# Minibinder replacements against a Weeksellaceae DUF4468 protein

The target was a DUF4468 domain-containing protein from Weeksellaceae, or possibly one domain of it. Its site was a helical face mixing hydrophobic and charged side chains, bordered by strands and loops.

Target sequence: MKRFFLSVMLAVSALAFAQQKPVREIYNYTAKNDAALVKAKTDLFLLDVVSSGRFTVEPISSGTDHLDLFLIMPLEAGKIKSRLRYDFMKESFVVSLSNSHLITRDNKFVKIDNEKDRNHKTILDNLKNLVFKTYEKEIYK

Starting 72-residue minibinder: MSKREFIIAMISWFKELIEAAADDSDDDDDEADFAEFLPLLRKLDQSDDDDDAYRKIRRLLRKVVKKLERKQ

Predicted starting complex, target first:
């Protein structure tokens, strides 16, 4: 009985990870852009994202070495909810975007994970542009 | 409110950022300290129109960034 439940929990965990590959980028600190400065610029970037009115956030957790949140893009049809995580390690920092779903107005969940679907691709490209391309410009300017 | 909740989630970093910025400075500067954020966070919780408080928090965070850049 215990081994069966453990195997099911491991399989469910593996399926959750396999449902959508995270998009991850690893960035390096520099002498003029150390961990404290990168954290401050990340806070400023996210504050600007929320103030634009086009996105909202729901915090999951935070600490000296990470910030974990849901990034939410309201749409007429519902909302897109994605997990956005920052990890500030000693030598580098990592930004991860994963688990993007459309939550419809009647609370149905639709995975946004098929880059061959043009609607999914457009949504994912918009998210990637904000989370990585625009972020990179702010962090390294 | 999601703005307030987001800023509260970031608060654990503000003490660290302020300490790092202050450690290397003869600090007569306009301090972006933690106490200035608390009234602004309360204002966000109380009002539907919080753009002024939001701009002030942004300005304080920009001062912290500038101070950290100067100390590198």
């Amino acid at each position: 009985m215990k081994r069966f439940f453990l195997s099911v929990m491991l399989a469910v965990s593996a399926l959750a990870f396999a449902q959508q590959k995270p998009v991850r980028e690893i960035y390096n600190y520099t002498a003029k852009n150390d961990a404290a400065l990168v954290k401050a610029k990340t806070d400023l970037f996210l504050l600007d994202v929320v103030s634009s009115g086009r996105f909202t956030v729901e915090p999951i957790s935070s600490g000296t070495d990470h910030l974990d949140l849901f990034l939410i893009m309201p749409l007429e049809a519902g909302k897109i909810k994605s997990r956005l995580r920052y990890d500030f390690m000693k030598e580098s920092f990592v930004v991860s975007l994963s688990n993007s779903h459309l939550i419809t107005r009647d609370n149905k969940f639709v995975k946004i994970d098929n880059e061959k679907d043009r609607n999914h691709k457009t949504i994912l490209d918009n998210l990637k542009n904000l989370v990585f391309k625009t972020y990179e410009k702010e962090i390294y300017k | 409110m999601s703005k307030r909740e987001f800023i509260i989630a970031m608060i654990s970093w503000f003490k660290e950022l302020i300490e790092a910025a202050a450690d290397d400075s003869d600090d007569d500067d306009d301090e972006a300290d933690f106490a200035e954020f608390l009234p602004l966070l309360r204002k966000l919780d109380q009002s539907d129109d919080d753009d002024d408080a939001y701009r002030k928090i942004r300005r304080l965070l920009r001062k912290v960034v500038k101070k950290l850049e100067r100390k590198q």

All structures and outcomes here came from a structural model and remain plausible but untested predictions. Each round was compared with the parent sequence, the best design up to that point. Replaced residues always belong to the binder, which met the target mainly through helices 1 and 3.

## Glu69Arg

Glu69, in helix 3, touched target Leu37 and formed a salt bridge with Lys41. Predicted affinity after the replacement turned out lower. Arginine kept the Leu37 contact and hydrogen-bonded to the backbone of target Lys141, but it put a positive charge beside Lys41, probably turning attraction into repulsion.

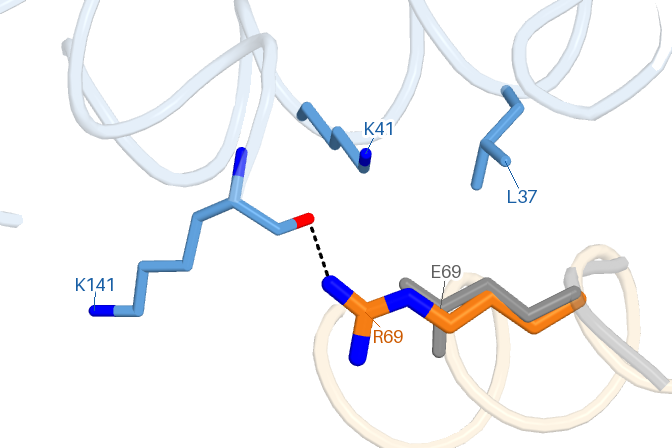
Glu69Arg with target Leu37, Lys41 and Lys141; close-ups show the old side chain in gray, the new in orange and target residues in blue. Here and below, any dashes link polar atoms that lie close in one sampled model; only those that persist from model to model count as bonds in the text.

## Met10Lys + Arg58Ala + Gln72Ala

Met10, in helix 1, lay against target Asp43. Arg58, in helix 3, paired with target Asp48, and terminal Gln72 touched Lys32 and hydrogen-bonded to Asp34. Modelled binding was greatly diminished. No reliable complex emerged, though neither alanine could have maintained the old polar bonds.

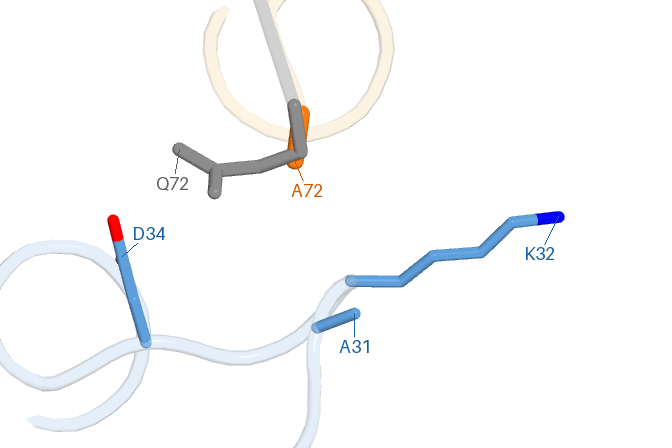
Gln72Ala with target Ala31, Lys32 and Asp34.

## Tyr54Trp + Arg62Tyr + Val65Glu

Along helix 3, Tyr54 contacted target Leu47, Val50 and Ser51, with hydrogen bonds to the backbone. Arg62 touched target Leu44, and Val65 met Leu37, Ala40 and Lys41. In the model, this set left the binder much worse at binding. Its placement was uncertain; a charge at the largely nonpolar position 65 was one possible cause.

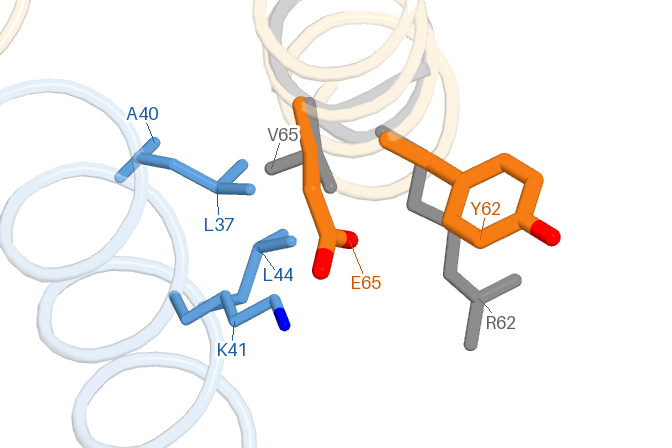
Val65Glu and Arg62Tyr with target Leu37, Ala40, Lys41 and Leu44.

## Ile7Val + Ser12Ala + Glu16Asp + Leu61Phe

In helix 1, Ile7 touched target Leu47, Ser12 had no steady partner and Glu16 grazed Thr64. Leu61, in helix 3, rested on target Asp43 and Leu44. The predicted call was reduced binding. The model found no dependable arrangement, leaving the cause unclear.

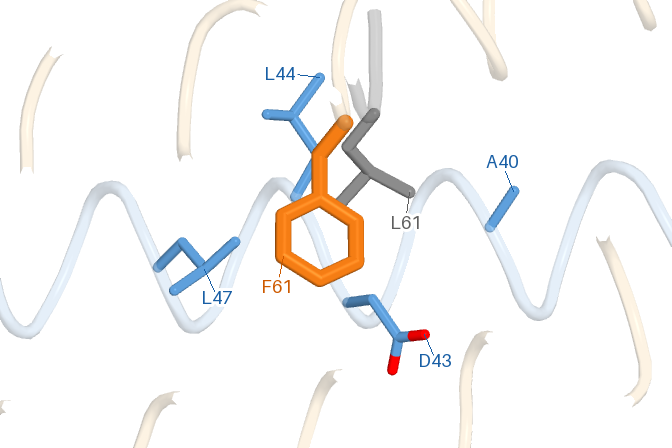
Leu61Phe with target Ala40, Asp43, Leu44 and Leu47.

## Ile7Ala + Ala9Met + Phe14His + Glu69Asp

Ile7 and Glu69 had the contacts described above. In helix 1, Ala9 sat against target Pro59 with a backbone hydrogen bond to Ser62, and Phe14 brushed Asp43. Computed affinity came out lower. Without a trustworthy complex, no single replacement could be blamed.

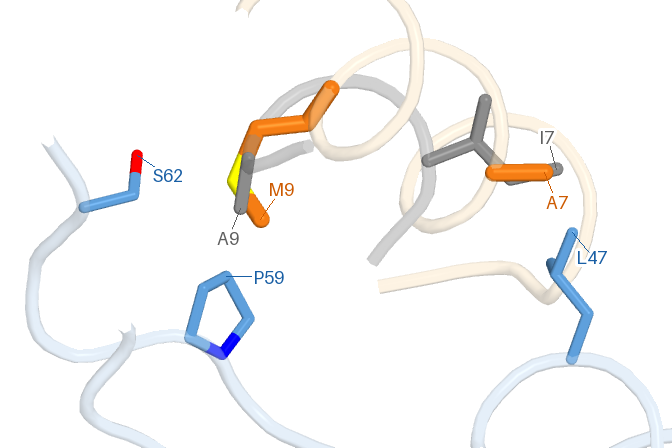
Ala9Met and Ile7Ala with target Leu47, Pro59 and Ser62.

## Arg62Met

Arg62 leaned on target Leu44. Predicted binding was essentially unaffected, and the parent sequence stayed. Methionine made the same contact, suggesting that a long nonpolar stem was enough here.

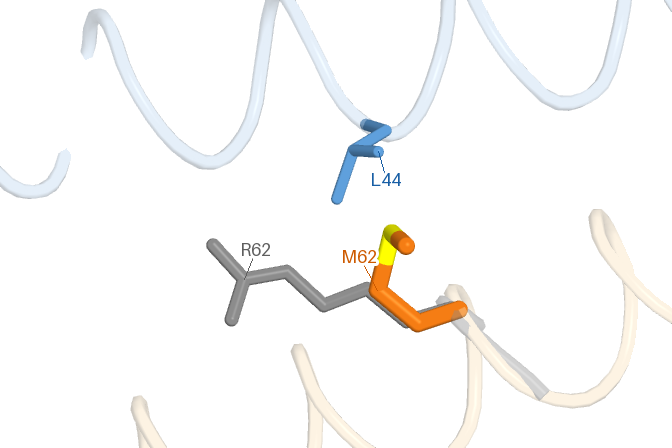
Arg62Met with target Leu44.

## Ile7Met + Tyr54Gln + Arg62Gln + Glu69Met

Ile7 and Tyr54 shared target Leu47, Arg62 met Leu44, and Glu69 paired with Lys41. The modelled binder appeared far worse at binding. It had no well-defined placement, so contacts offered no explanation.

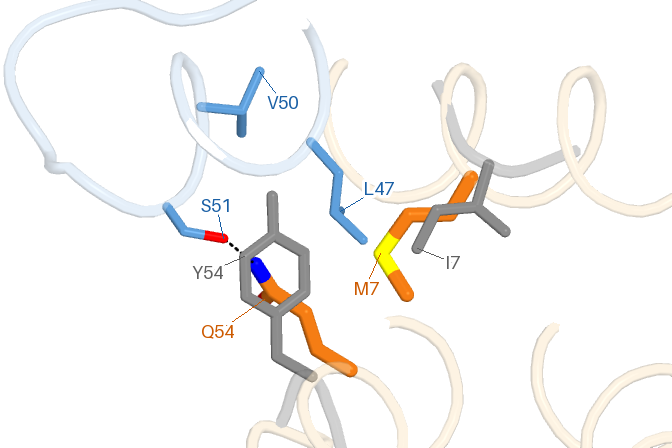
Tyr54Gln and Ile7Met with target Leu47, Val50 and Ser51.

## Val65Ile

Val65 sat among target Leu37, Ala40 and Lys41. The prediction was enhanced binding, and this became the parent sequence. Isoleucine kept those neighbours and also reached target Leu44. Its extra carbon probably filled the hydrophobic patch more completely.

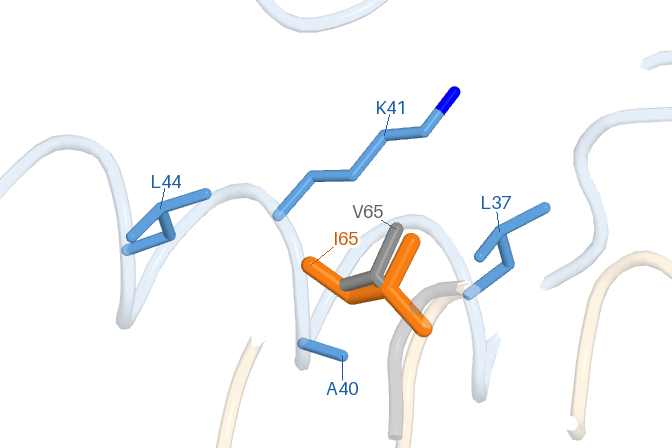
Val65Ile with target Leu37, Ala40, Lys41 and Leu44.

## Met10Gly + Leu61Asn + Gln72Arg

Met10 now touched target Asp43 and Leu47, Leu61 met Asp43 and Leu44, and Gln72 engaged Lys32 and Asp34. Predicted affinity turned out much lower. Gly10 lost steady contact, and Asn61 retained only target Leu44. The lost hydrophobic packing probably outweighed Arg72's new salt bridge to target Asp34.

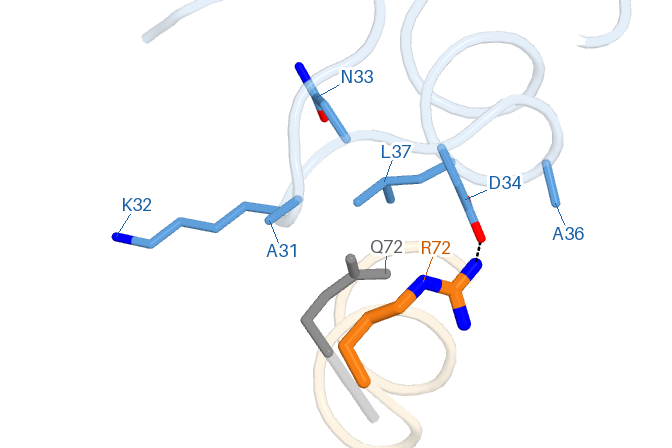
Gln72Arg with target Lys32, Asn33, Asp34 and Leu37.

## Phe6Tyr + Met10Phe + Ile57Gln

Phe6, in helix 1, nestled against target Leu47, Val50 and Val57. Met10 covered target Asp43 and Leu47, and Ile57, in helix 3, skimmed Leu47. Computed binding was sharply diminished. No credible complex formed, although added polarity or bulk may have suited this hydrophobic cluster poorly.

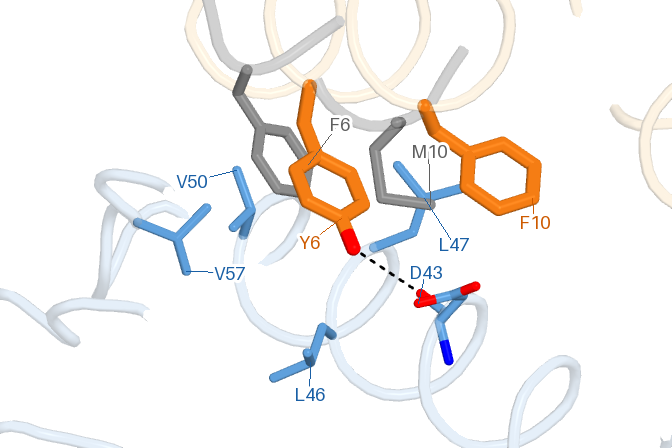
Phe6Tyr and Met10Phe with target Asp43, Leu46, Leu47, Val50 and Val57.

## Glu16Gly + Leu17Val + Arg58Gln + Arg70Ala

Glu16 touched target Gly63, and neighbouring Leu17 met Ala36, Lys39 and Ala40. Arg58 lay across target Leu44 and Leu47 and paired with Asp48, while Arg70, in helix 3, had no steady partner. In the model, the binder became worse at binding. Gln58 hydrogen-bonded to target Asp48 and Ser51, but Gly16 lost contact and Val17 kept only Ala40. Helix 1 may have lost both grip and, through glycine, stability.

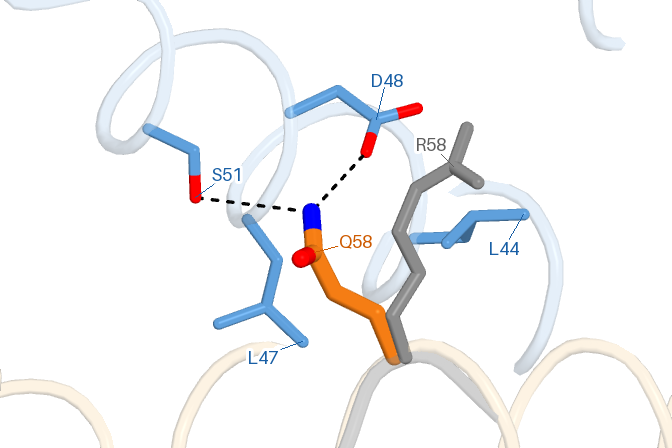
Arg58Gln with target Leu44, Leu47, Asp48 and Ser51.

## Met1Gln + Phe14Leu + Tyr54Leu + Leu61Val

Terminal Met1 touched target Val57, Glu58 and Pro59, and Phe14 grazed Asp43. Tyr54 met target Leu47 and Ser51, and Leu61 met Asp43 and Leu44. The predicted call was enhanced binding, so all four were carried forward. Gln1 lost contact, and Leu14 and Leu54 touched only lightly. Val61 contacted target Leu44 and Leu47, and binder Ile57 settled onto Leu47. Smaller side chains may have let helix 3 sit better, but none was tested alone.

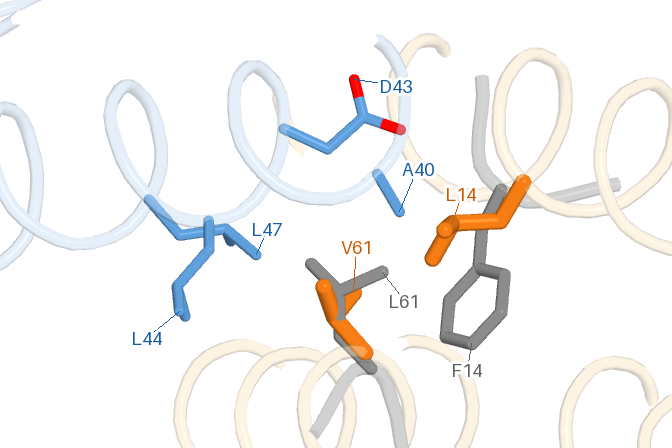
Leu61Val and Phe14Leu with target Ala40, Asp43, Leu44 and Leu47.

## Ile8Asn + Trp13Phe + Arg58Gln

In helix 1, Ile8 had no steady partner, while Trp13 touched target Ser62 and Leu67, hydrogen-bonding to the serine. Arg58 met target Leu44 and paired with Asp48. Predicted affinity turned out higher, giving a new parent sequence. Asn8 stayed clear of the target, and Phe13 fitted among target Lys39, Asp43, Leu67 and Phe88. Gln58 touched target Leu44 and Leu47 and hydrogen-bonded to Asp48 and Ser51. It had made the same contacts in an earlier losing set, so the smaller ring's fit was a plausible, though unisolated, contributor.

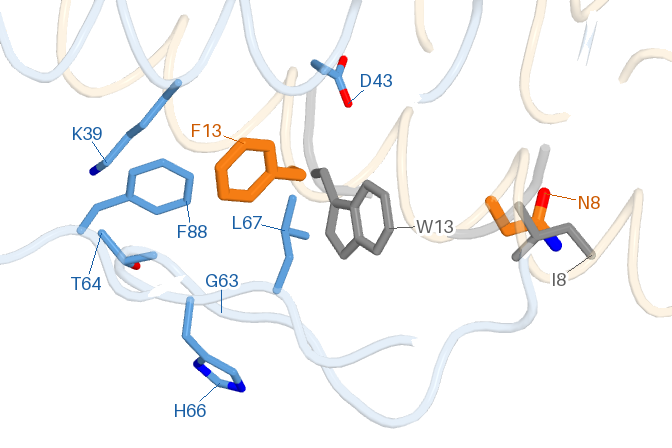
Trp13Phe and Ile8Asn with target Lys39, Asp43, Leu67 and Phe88.

## Phe6Arg + Leu14Trp + Glu16Asp + Ile57Leu

Phe6 contacted target Leu46, Leu47, Val50 and Val57, and Leu14 brushed Asp43. Glu16 now hydrogen-bonded to target Thr64, and Ile57 touched Leu47. Modelled binding was severely diminished. Arg6 left the hydrophobic pocket for target Thr56, and the shorter Asp16 lost the hydrogen bonds. Those losses probably outweighed Trp14's packing against target Asp43 and Leu47, while Leu57 kept the old contact.

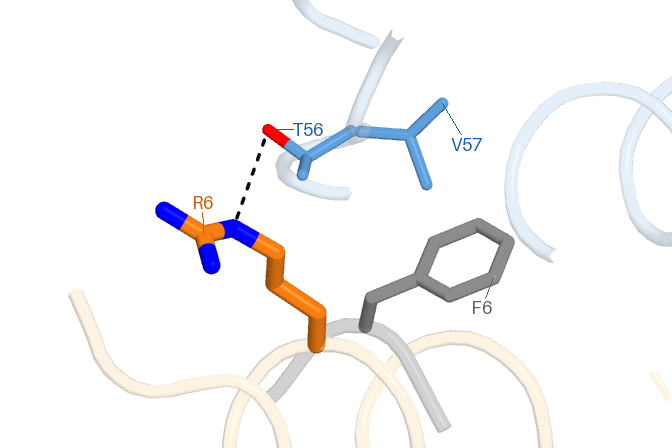
Phe6Arg with target Thr56 and Val57, the old binder laid onto the new pose.

## Glu5Asp + Glu16Ala + Gln58Asp + Val64Ala

Glu5, in helix 1, touched target Pro59, and Glu16 bonded to Thr64. In helix 3, Gln58 bonded to target Asp48 and Ser51, and Val64 grazed Ala40. The modelled binder appeared much worse at binding. Asp5 kept its contact, but both alanines lost theirs. Asp58 traded hydrogen bonds and packing for a negative charge beside target Asp48, a likely source of repulsion.

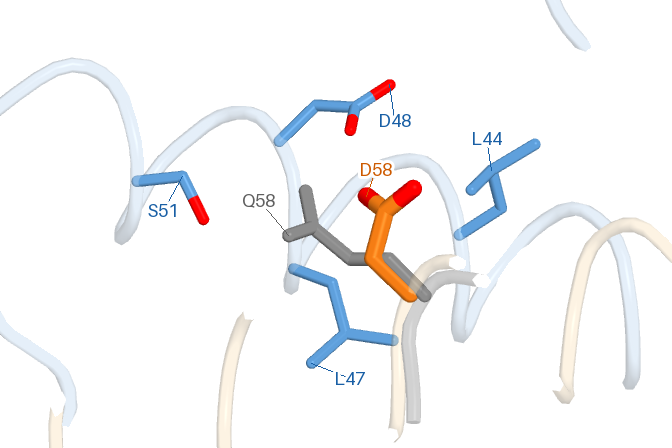
Gln58Asp with target Leu44, Leu47, Asp48 and Ser51.

## Gln72Asn

Gln72 hydrogen-bonded to target Asp34. The prediction was no real change in binding, and the parent sequence was retained. Asparagine instead touched target Lys32 and bonded to its backbone, apparently an even exchange.

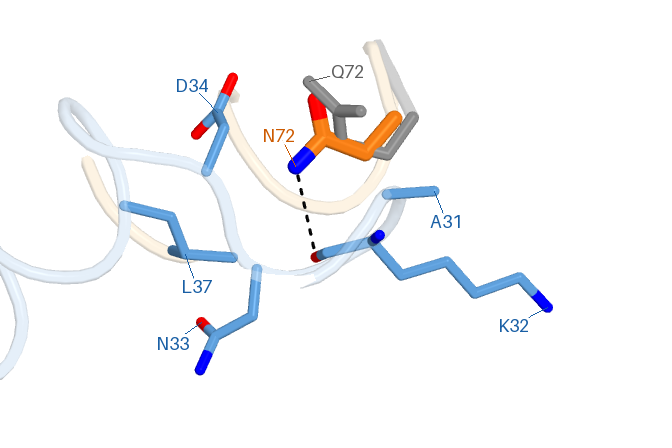
Gln72Asn with target Lys32, Asn33 and Asp34.

## Leu17Val + Arg42Asp + Gln72Asn

Leu17 touched target Lys39 and Ala40, and Gln72 bonded to Asp34. Arg42, in helix 2, had no steady target contact. Computed affinity came out higher, and all three were kept. Val17 met target Ala36 and Lys39, Asp42 stayed off the interface, and Asn72 again engaged Lys32. Since Gln72Asn alone had been neutral, the gain probably involved one or both of the others, but the contacts did not explain it.

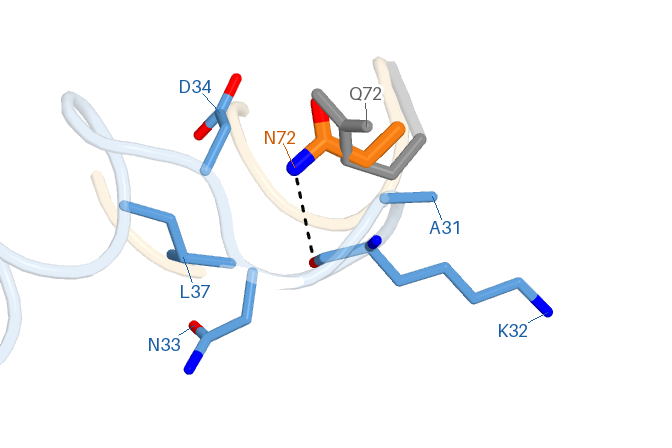
Gln72Asn with target Ala31, Lys32, Asn33, Asp34 and Leu37.

## Met10Arg + Phe13Lys + Glu16Gly

Met10 spanned target Asp43, Leu46, Leu47 and Leu67. Phe13 met target Lys39, Asp43, Leu67 and Phe88, and Glu16 bonded to the Thr64 backbone. Predicted binding was greatly diminished. Arg10 formed a salt bridge with target Asp43 but gave up Leu46 and Leu47. Lys13 only hydrogen-bonded to the backbone of target Gly63, and Gly16 lost contact. The new polar bonds apparently could not replace hydrophobic packing.

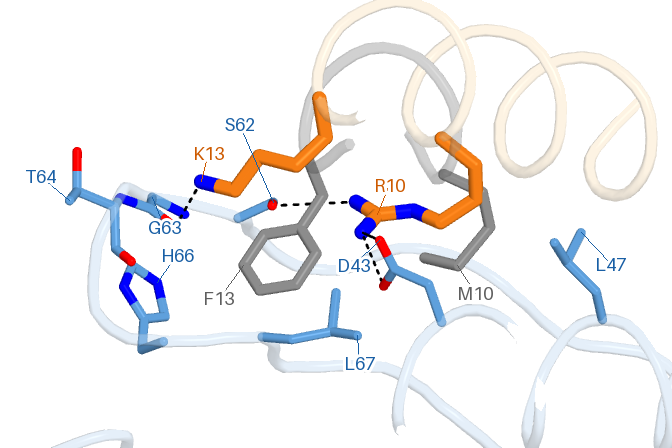
Phe13Lys and Met10Arg with target Asp43, Leu47, Ser62, Gly63 and Leu67.

## Final design

The best design came from the Leu17Val + Arg42Asp + Gln72Asn round and also carried Val65Ile, Met1Gln + Phe14Leu + Tyr54Leu + Leu61Val, and Ile8Asn + Trp13Phe + Arg58Gln. It was predicted to bind far better than the start, with a confidently modelled interface.

Final sequence: QSKREFINAMISFLKEVIEAAADDSDDDDDEADFAEFLPLLDKLDQSDDDDDALRKIQRLVRKVIKKLERKN

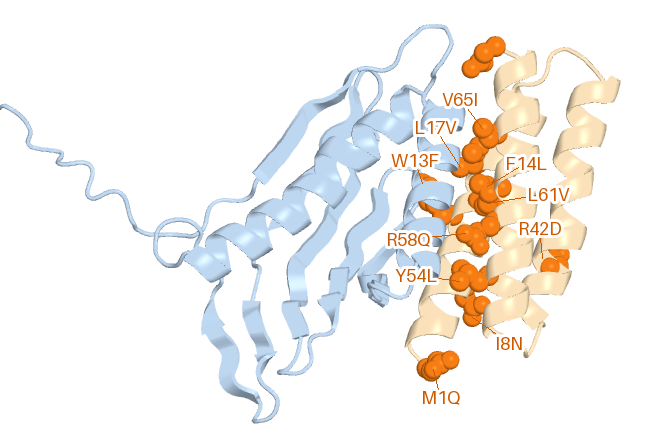
The whole final complex, with the target pale blue, the binder pale orange and side chains that differ from the start as orange spheres.

## What the predictions favored

The predictions favored hydrophobic coverage of the target helix from both binder helices. In helix 1, Phe6 and Met10 covered target Leu46 and Leu47, while Phe13 reached Leu67 and Phe88. In helix 3, aliphatic Leu54, Ile57, Val61, Ile65 and Leu68 tracked target Leu47, Leu44 and Leu37. Val65Ile was the only gain isolated to one replacement.

Polar residues suited the edges, with binder Gln58 beside target Asp48 and Ser51, and Glu16 beside Thr64. Position 62 tolerated arginine or methionine, and position 72 glutamine or asparagine.

The predictions disfavored like charges, whether binder Arg69 near target Lys41 or binder Asp58 near target Asp48. Sets that put charge at positions 6, 10, 13 or 65, or glycine at 10 or 16, also fared poorly. Apart from Glu69Arg, these warnings came from combined replacements, and a new salt bridge did not rescue sets that gave up hydrophobic packing.